Q: What is the target?

A: It is a C-type lectin domain-containing protein from the dragonfly Ladona fulva, possibly just one domain of it.

Target sequence: MEVLPPQRSEGYEFFPGIGYYKLHTASENFVNASNICRNEGAHLAIINSEEEATVLTKMLQKGEYDIVWVGFHDPRKNRDFRTIFGTPLNETGFSKWKKGQPDGASKQFCGYFDPEGLGDVECEATFPSVMNFKPLPTLSLLGTNYLAFILSMM

Q: And the site? The binder is a 76-residue, four-helix miniprotein.

Starting sequence: SRAKSYILRIVEFMSEEQQQQFGVLLYLTLMRILEKGKSMDGFEEQLQWIMESLEDGLMSAVEALLAMAEFVESIQ

Predicted complex (target, then binder):
């Protein structure tokens, strides 16, 4: 069975049981940061546990950064915060708002992380970001067609 | 089932390799749901979101795969 090598893992640090993360130190607005991630086959980090939040905190402290973009936003501008993939934020494993956040009502639609928690800010603000690379399954040598199996079970 | 209908529409946007990757991710999701004793409602809602996003041109096939990978991790 062939496992896809992490071809975009250069600059990414592996945290066992959690994943591959890179601190992108150039300050970008939210959209640009997202596009940079997409161009690397990655995405802005989505925090699913306290352990994952601890990893991000360590990365920020090591690099001496206060705030980074992470992968949540308010896409419909109605205070319904969701991950960049559509999951309601309160259904993730980490939805702890920094004290006093969210505070951006009609202007702040993009999500950041600092070690005290999550916040909202104008999407045009510029911050470094934490990028998460997920190796997708490599199927070139697998003997099982999982899609056909799943569909047959439904 | 609604999940099957959504899956069939999603795979129309995917290459053969991407379909196989998606199949693995679906299997992992269902195993995680079973392990955690969750209902299928969240899974069906995620599939619907992905399907609609693909059909509206707001999501690529690669992003759909990443969305499913992230959904597996979000199941408590």
């Amino acid at each position: 069975m062939e496992v896809l090598p992490p071809q975009r893992s250069e600059g990414y640090e592996f945290f066992p049981g959690i994943g591959y993360y890179k601190l992108h130190t150039a300050s970008e607005n939210f959209v640009n940061a997202s596009n940079i991630c997409r161009n690397e086959g990655a995405h802005l980090a989505i925090i699913n546990s306290e352990e994952e939040a601890t990893v991000l905190t360590k990365m920020l402290q090591k690099g001496e950064y206060d705030i980074v973009w992470v992968g949540f936003h308010d896409p419909r501008k109605n205070r319904d915060f969701r991950t960049i993939f559509g999951t309601p934020l309160n259904e993730t494993g980490f939805s702890k708002w920094k004290k006093g956040q969210p505070d951006g009502a009609s202007k702040q639609f993009c999500g950041y992380f600092d070690p005290e928690g999550l916040g909202d800010v104008e999407c045009e603000a510029t911050f470094p970001s934490v990028m998460n690379f997920k190796p997708l399954p490599t199927l070139s040598l697998l003997g099982t067609n999982y899609l056909a199996f799943i569909l047959s079970m439904m | 089932s609604r999940a099957k209908s959504y899956i069939l529409r999603i795979v129309e946007f995917m290459s053969e390799e991407q379909q196989q990757q998606f199949g693995v991710l679906l299997y992992l999701t269902l195993m995680r749901i079973l392990e955690k004793g969750k209902s299928m409602d969240g899974f069906e809602e995620q599939l619907q979101w992905i399907m609609e996003s693909l059909e509206d041109g707001l999501m690529s096939a690669v992003e759909a795969l990443l969305a499913m990978a992230e959904f597996v991790e979000s199941i408590q």

A: The binder's first two helices meet a hydrophobic stretch of the target, from Leu136 to Met154. The other two face the target's loop around Phe85, with Arg38, Arg76 and Arg82 nearby. All structures and binding effects here are computed, not measured, and may be mistaken.

Q: The first step mutates the binder's Gly23 to Tyr, Leu25 to Met and Leu65 to Tyr. What happens?

A: Gly23 grazes the target's Tyr146, Leu147 and Ile150, while the leucines rest on its Pro137 and Leu136, respectively. Predicted binding is far weaker, with no reliable placement of the binder. The added rings may crowd the interface, but no single mutation can be blamed.

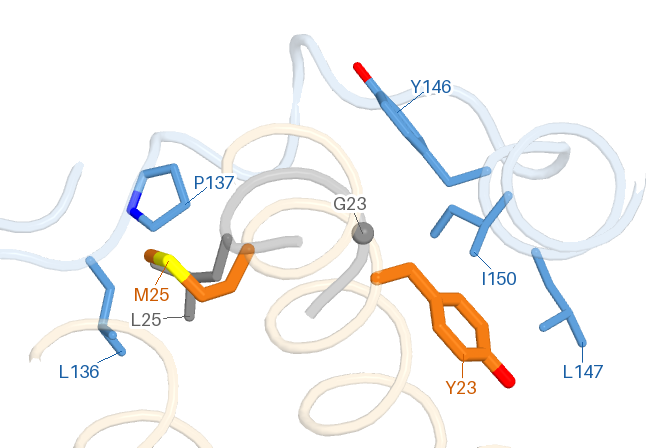
Gly23 to Tyr and Leu25 to Met near Pro137, Tyr146 and Ile150, with old side chains gray, new ones orange and target residues blue. The close-ups each come from a single predicted structure, whose polar contacts are dashed; the text counts only contacts that most of the models share.

Q: Back on the starting design, what about Ser74 to Thr and Gln76 to Glu?

A: Both sit at the binder's tail, brushing the target's Asn48. The variant ranks worse and its position is uncertain. The extra negative charge might be unwelcome near the target's Glu91.

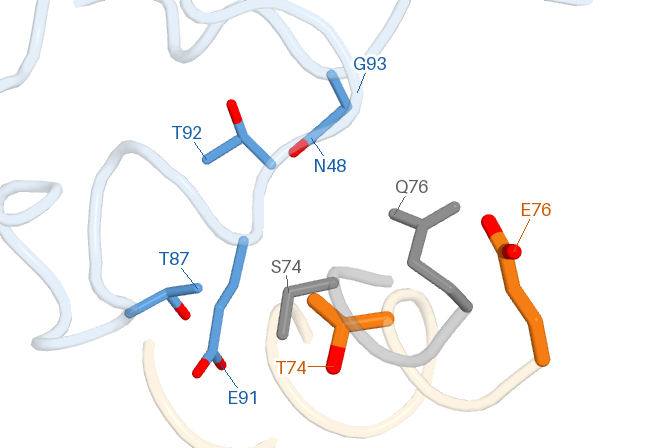
Ser74 to Thr and Gln76 to Glu near the target's Asn48 and Glu91.

Q: Leu8 to Phe with Ala67 to Asn?

A: Leu8, in helix 1, lies against the target's Leu151, and Ala67, in helix 4, against its Phe85. The modelled interface deteriorates sharply, leaving no dependable arrangement. Either larger side chain could be a poor fit.

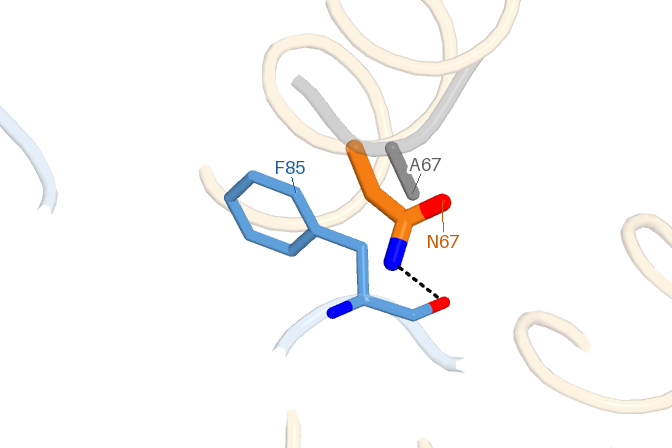
Ala67 to Asn beside the target's Phe85.

Q: Leu26 to Phe, Leu65 to Phe and Gln76 to Lys?

A: The leucines touch the target's Ile150 and Leu136, and Gln76 is peripheral. This ranks far worse, without a credible complex. Both aromatic replacements at binder position 65 accompany large losses, suggesting limited room, though neither comes alone.

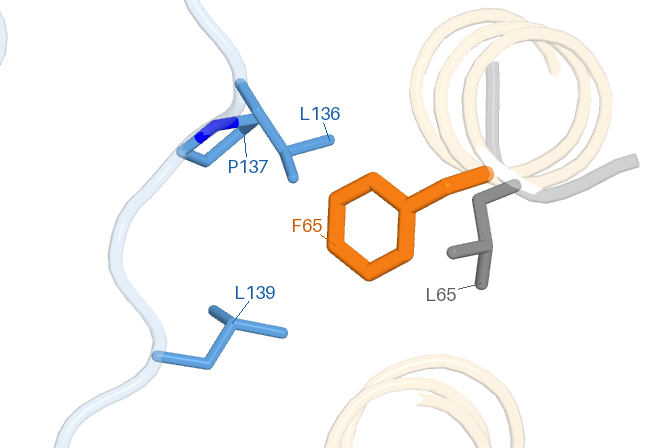
Leu65 to Phe near the target's Leu136, Pro137 and Leu139.

Q: What about Ala67 to Arg alone?

A: Replacing the methyl group that meets the target's Phe85 is predicted to be very harmful, and no clear binding mode emerges. A long, positive side chain probably suits neither that ring nor the target's nearby Arg38.

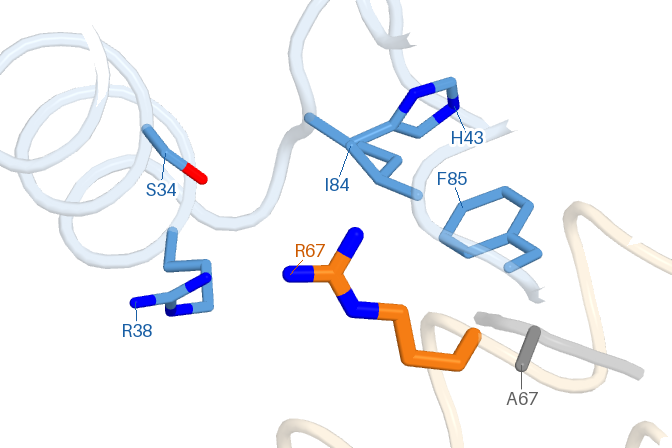
Ala67 to Arg near the target's Arg38, His43 and Phe85.

Q: And Ala67 to Pro, at that same contact?

A: It ranks better and becomes the working design. Proline keeps the Phe85 contact, while the binder's Trp49 trades the target's Arg82 for Ile84. A compact, nonpolar residue seems to fit here, although the contacts do not explain the gain.

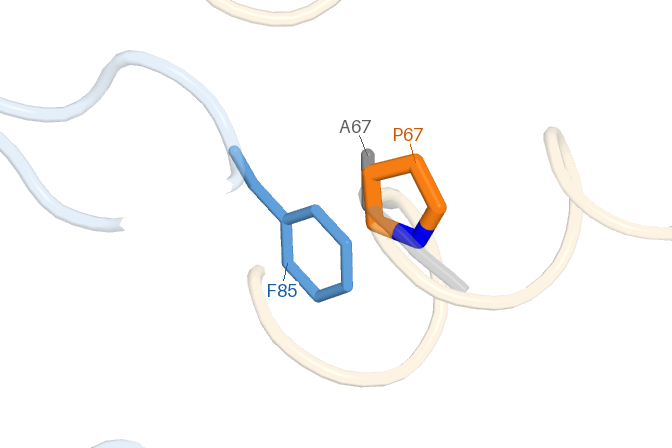
Ala67 to Pro beside the target's Phe85.

Q: Next come Met31 to Lys, Glu63 to Met and Pro67 to Ala.

A: Met31 has no lasting target contact, Glu63 forms a salt bridge with the target's Arg38, and Pro67 touches its Phe85. Predicted binding is much weaker. Met63 lies against Arg38 and Phe85, but the salt bridge is gone. Lys31 stays off the target and might disturb the binder's own packing.

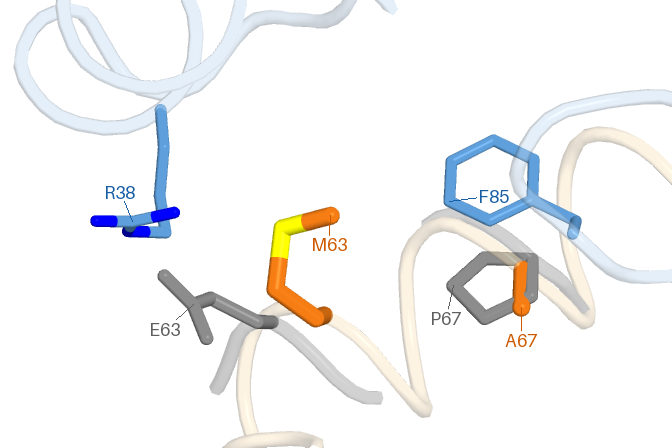
Glu63 to Met and Pro67 to Ala near the target's Arg38 and Phe85.

Q: Suppose Glu63 to Met and Pro67 to Ala come with Ala3 to Pro instead?

A: Ala3, early in helix 1, touches the target's Met154. The combination ranks worse. Pro3 keeps that contact, so giving up the salt bridge and Pro67 is the likelier cost.

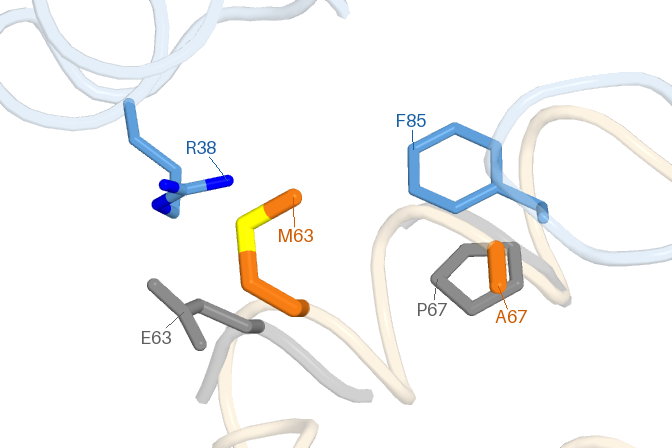
Glu63 to Met and Pro67 to Ala beside the target's Arg38 and Phe85.

Q: Gln21 to Leu, Leu30 to Phe and Pro67 to Ile?

A: Gln21 hydrogen-bonds to the backbone of the target's Pro137, Leu30 meets its Ile150, and Pro67 its Phe85. These are predicted to be very harmful together, and the binder finds no convincing position. Leucine cannot make that hydrogen bond, and the other two add bulk.

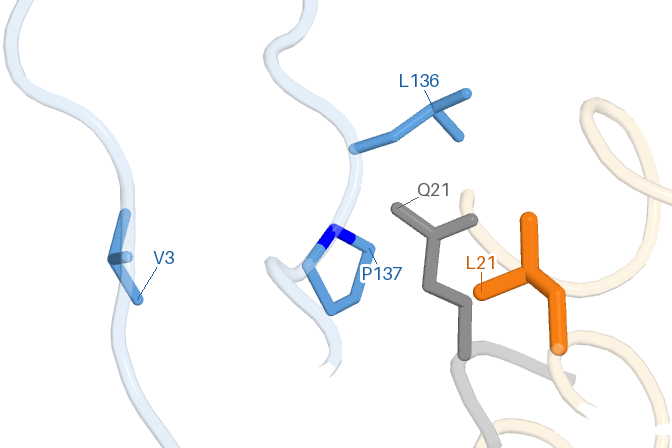
Gln21 to Leu near the target's Val3, Leu136 and Pro137.

Q: What if Val62 to Arg accompanies Glu63 to Met and Pro67 to Ala?

A: Val62, in helix 4, only skims the target's Leu136. The modelled interface improves, making this the working design. The binder shifts, and Arg62 hydrogen-bonds to the backbone of the target's Gly41 and Lys134 while touching its Val3, Phe133 and Leu136. Met63 covers the target's Arg38, His43 and Phe85. Since the other two mutations also appear in losing steps, arginine's reach probably makes the difference.

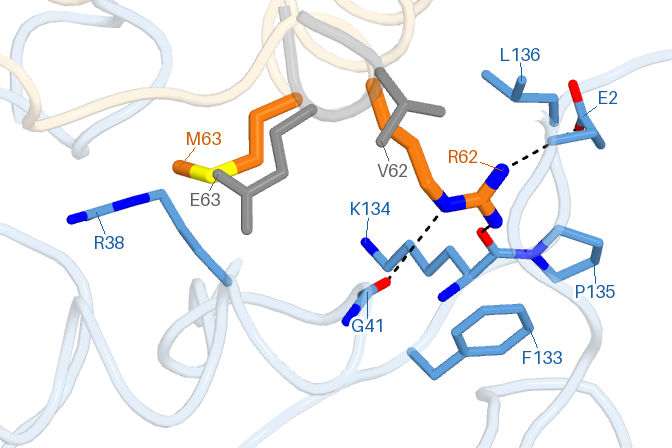
Val62 to Arg and Glu63 to Met near the target's Arg38, Gly41 and Lys134, with the old binder laid onto the new pose.

Q: From there, Trp49 to Leu and Ala67 to Met?

A: Trp49, in helix 3, nestles among the target's His73, Pro75, Arg76, Arg82, Phe85 and Gly86, and hydrogen-bonds to its Ile84 backbone. Ala67 touches Phe85. The result ranks far worse. The binder moves, and although Met67 still meets Phe85, Leu49 hardly reaches it. Losing the broad indole ring is the likely cause.

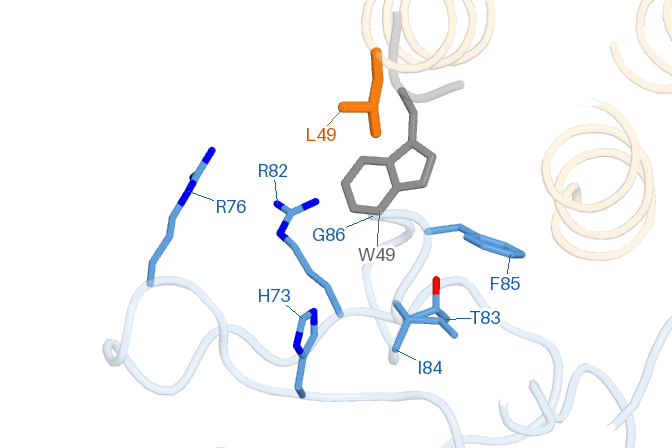
Trp49 to Leu near the target's His73, Arg76, Arg82 and Phe85.

Q: Ser15 to Asn, Gln48 to Glu and Met63 to Glu?

A: Ser15 and Gln48 lightly touch the target's Met1 and Arg76, while Met63 spans its Arg38, His43 and Phe85. Predicted binding is weaker. Glu63 restores the salt bridge, but the binder's Gly57 loses a backbone hydrogen bond to Arg38. In this pose, a charge beside Phe85 may cost more than it earns.

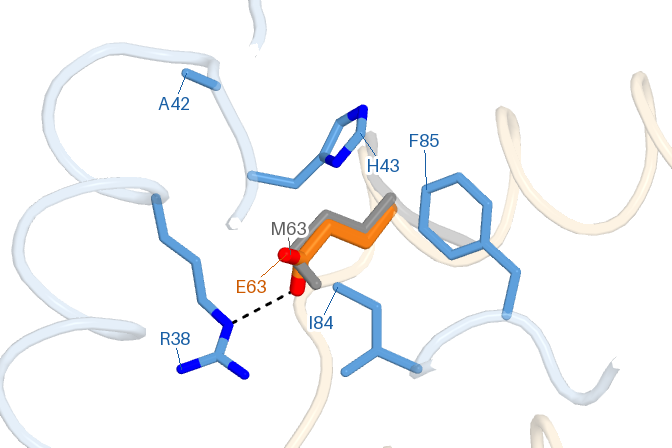
Met63 to Glu near the target's Arg38, His43 and Phe85.

Q: Arg62 to Ile by itself?

A: Arg62 holds the target's backbone at Gly41 and Lys134. The modelled interface deteriorates greatly. Ile62 makes no stable contact, and the binder shifts, with Trp49 leaving the target's His73 and Pro75. This supports arginine as an anchor, since isoleucine lacks its length and hydrogen-bond donors.

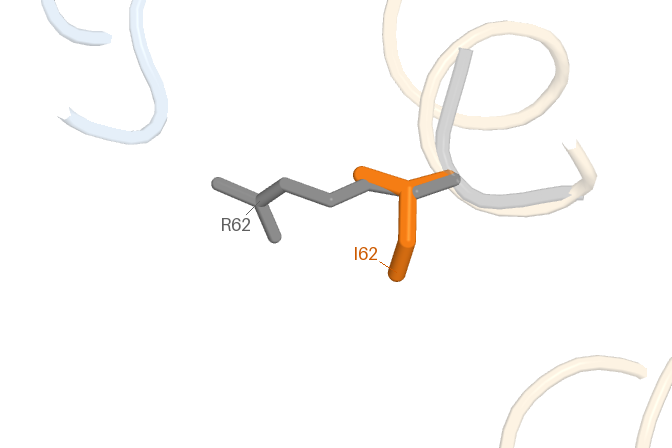
Arg62 to Ile, with the old binder laid onto the new pose and no target residue close enough to draw.

Q: Ala3 to Pro with Ser60 to Asp?

A: Ala3 touches the target's Met154, and Ser60, in the loop before helix 4, touches its Arg38. The pair is predicted to be helpful and joins the working design. Both contacts persist, and the binder's Glu17 gains a hydrogen bond to the target's Met1 backbone. Aspartate may complement Arg38's charge, though no salt bridge appears, and proline may steady the helix start. Their shares cannot be separated.

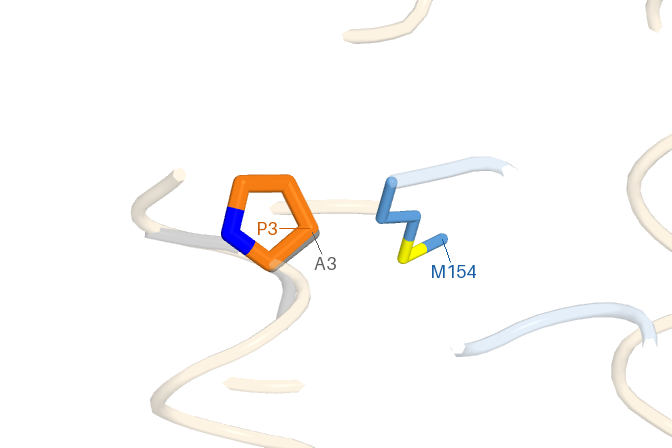
Ala3 to Pro beside the target's Met154.

Q: Glu45 to Asp?

A: Glu45, in helix 3, forms salt bridges with the target's Arg76 and Arg82. Shortening it is predicted to be harmless but brings no gain, so Glu45 stays. Asp45 reaches only Arg82, which apparently suffices.

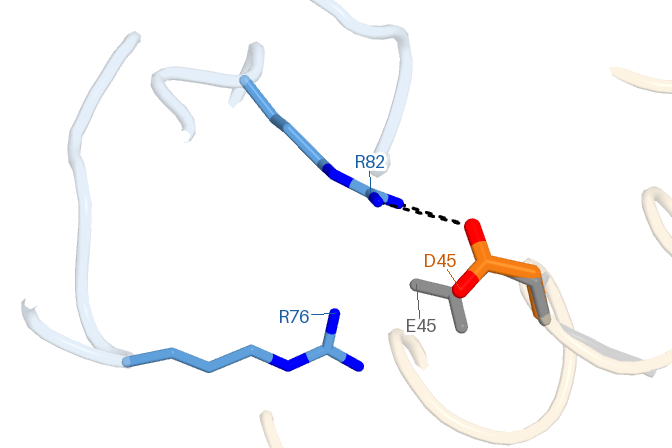
Glu45 to Asp near the target's Arg76 and Arg82.

Q: Glu52 to Phe and Leu58 to Lys?

A: Glu52 pairs with the target's Arg76, and Leu58's backbone hydrogen-bonds to its Arg38. This ranks worse. Neither replacement keeps a firm contact. Removing an acid and adding a base probably suits this arginine-rich surface poorly.

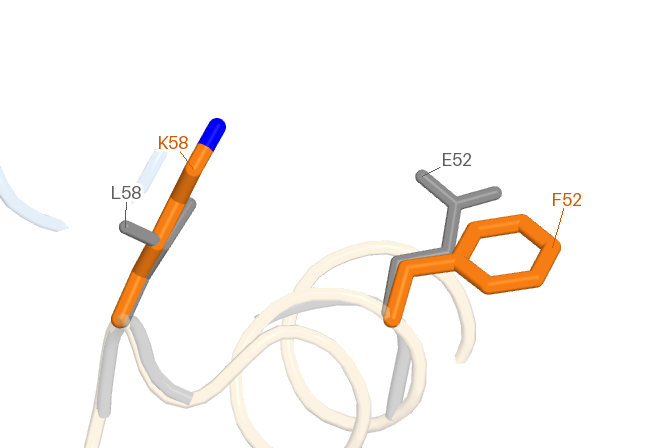
Leu58 to Lys and Glu52 to Phe, with the old binder laid onto the new pose and no target residue close enough to draw.

Q: Leu8 to Lys and Trp49 to Phe?

A: Leu8 rests on the target's Leu151, and Trp49 fills the loop around its Phe85. Predicted binding is far weaker. Lys8 scarcely meets Leu151. Phe49 retains Phe85 but loses the target's His73, Pro75 and Arg76, along with the hydrogen bond, which needs the indole NH. Either loss could matter.

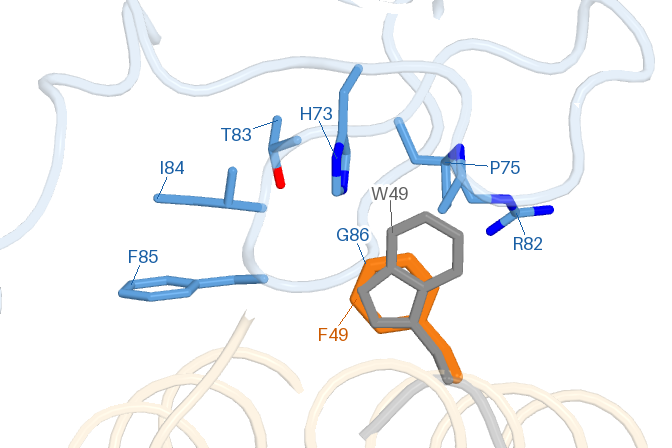
Trp49 to Phe near the target's His73, Pro75, Ile84 and Phe85.

Q: Val24 to Ile and Tyr27 to Ile?

A: In helix 2, Val24 touches the target's Leu139, Leu141 and Tyr146, and Tyr27 its Tyr146, Phe149 and Ile150. The ranking is about the same, so neither is kept. The isoleucines lose Leu141 and Phe149 but hold the rest, suggesting this patch accepts varied hydrophobic shapes.

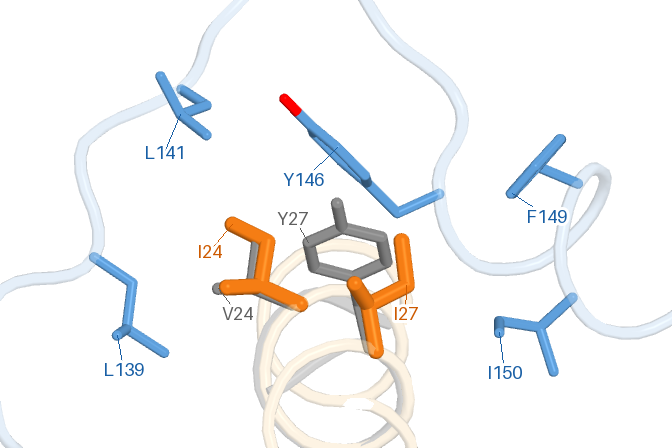
Val24 to Ile and Tyr27 to Ile near the target's Leu139, Tyr146 and Ile150.

Q: Which design is best overall?

A: It is the one carrying Ala3 to Pro, Ser60 to Asp, Val62 to Arg and Glu63 to Met, with Ala67 restored. It ranks far better than the start, and its interface is predicted with confidence.

Final sequence: SRPKSYILRIVEFMSEEQQQQFGVLLYLTLMRILEKGKSMDGFEEQLQWIMESLEDGLMDARMALLAMAEFVESIQ

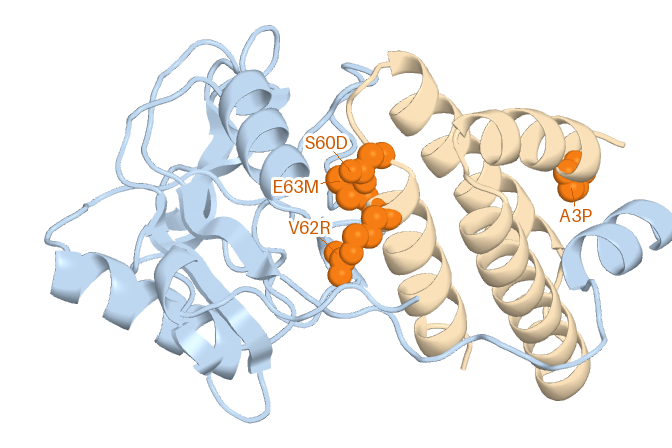
The final complex, with the target pale blue, the binder pale orange and side chains that differ from the start as orange spheres.

Q: What does this target want from a binder?

A: The predictions favor arginine at binder position 62, reaching the target's backbone, and tryptophan at 49, filling the loop around the target's Phe85. Beside that ring, they favor alanine or proline at binder position 67 and, with Arg62 present, probably methionine at 63. Acids at binder positions 45, 52 and perhaps 60 suit the target's arginines, while hydrophobic residues at 8, 24, 26, 27, 30 and 65 cover its stretch from Leu136 to Met154.

They disfavor isoleucine at 62 and arginine at 67. Less certainly, because those mutations come in groups, they argue against shrinking Trp49, adding other bulk at 67, or replacing the binder's interface leucines with aromatic or charged residues.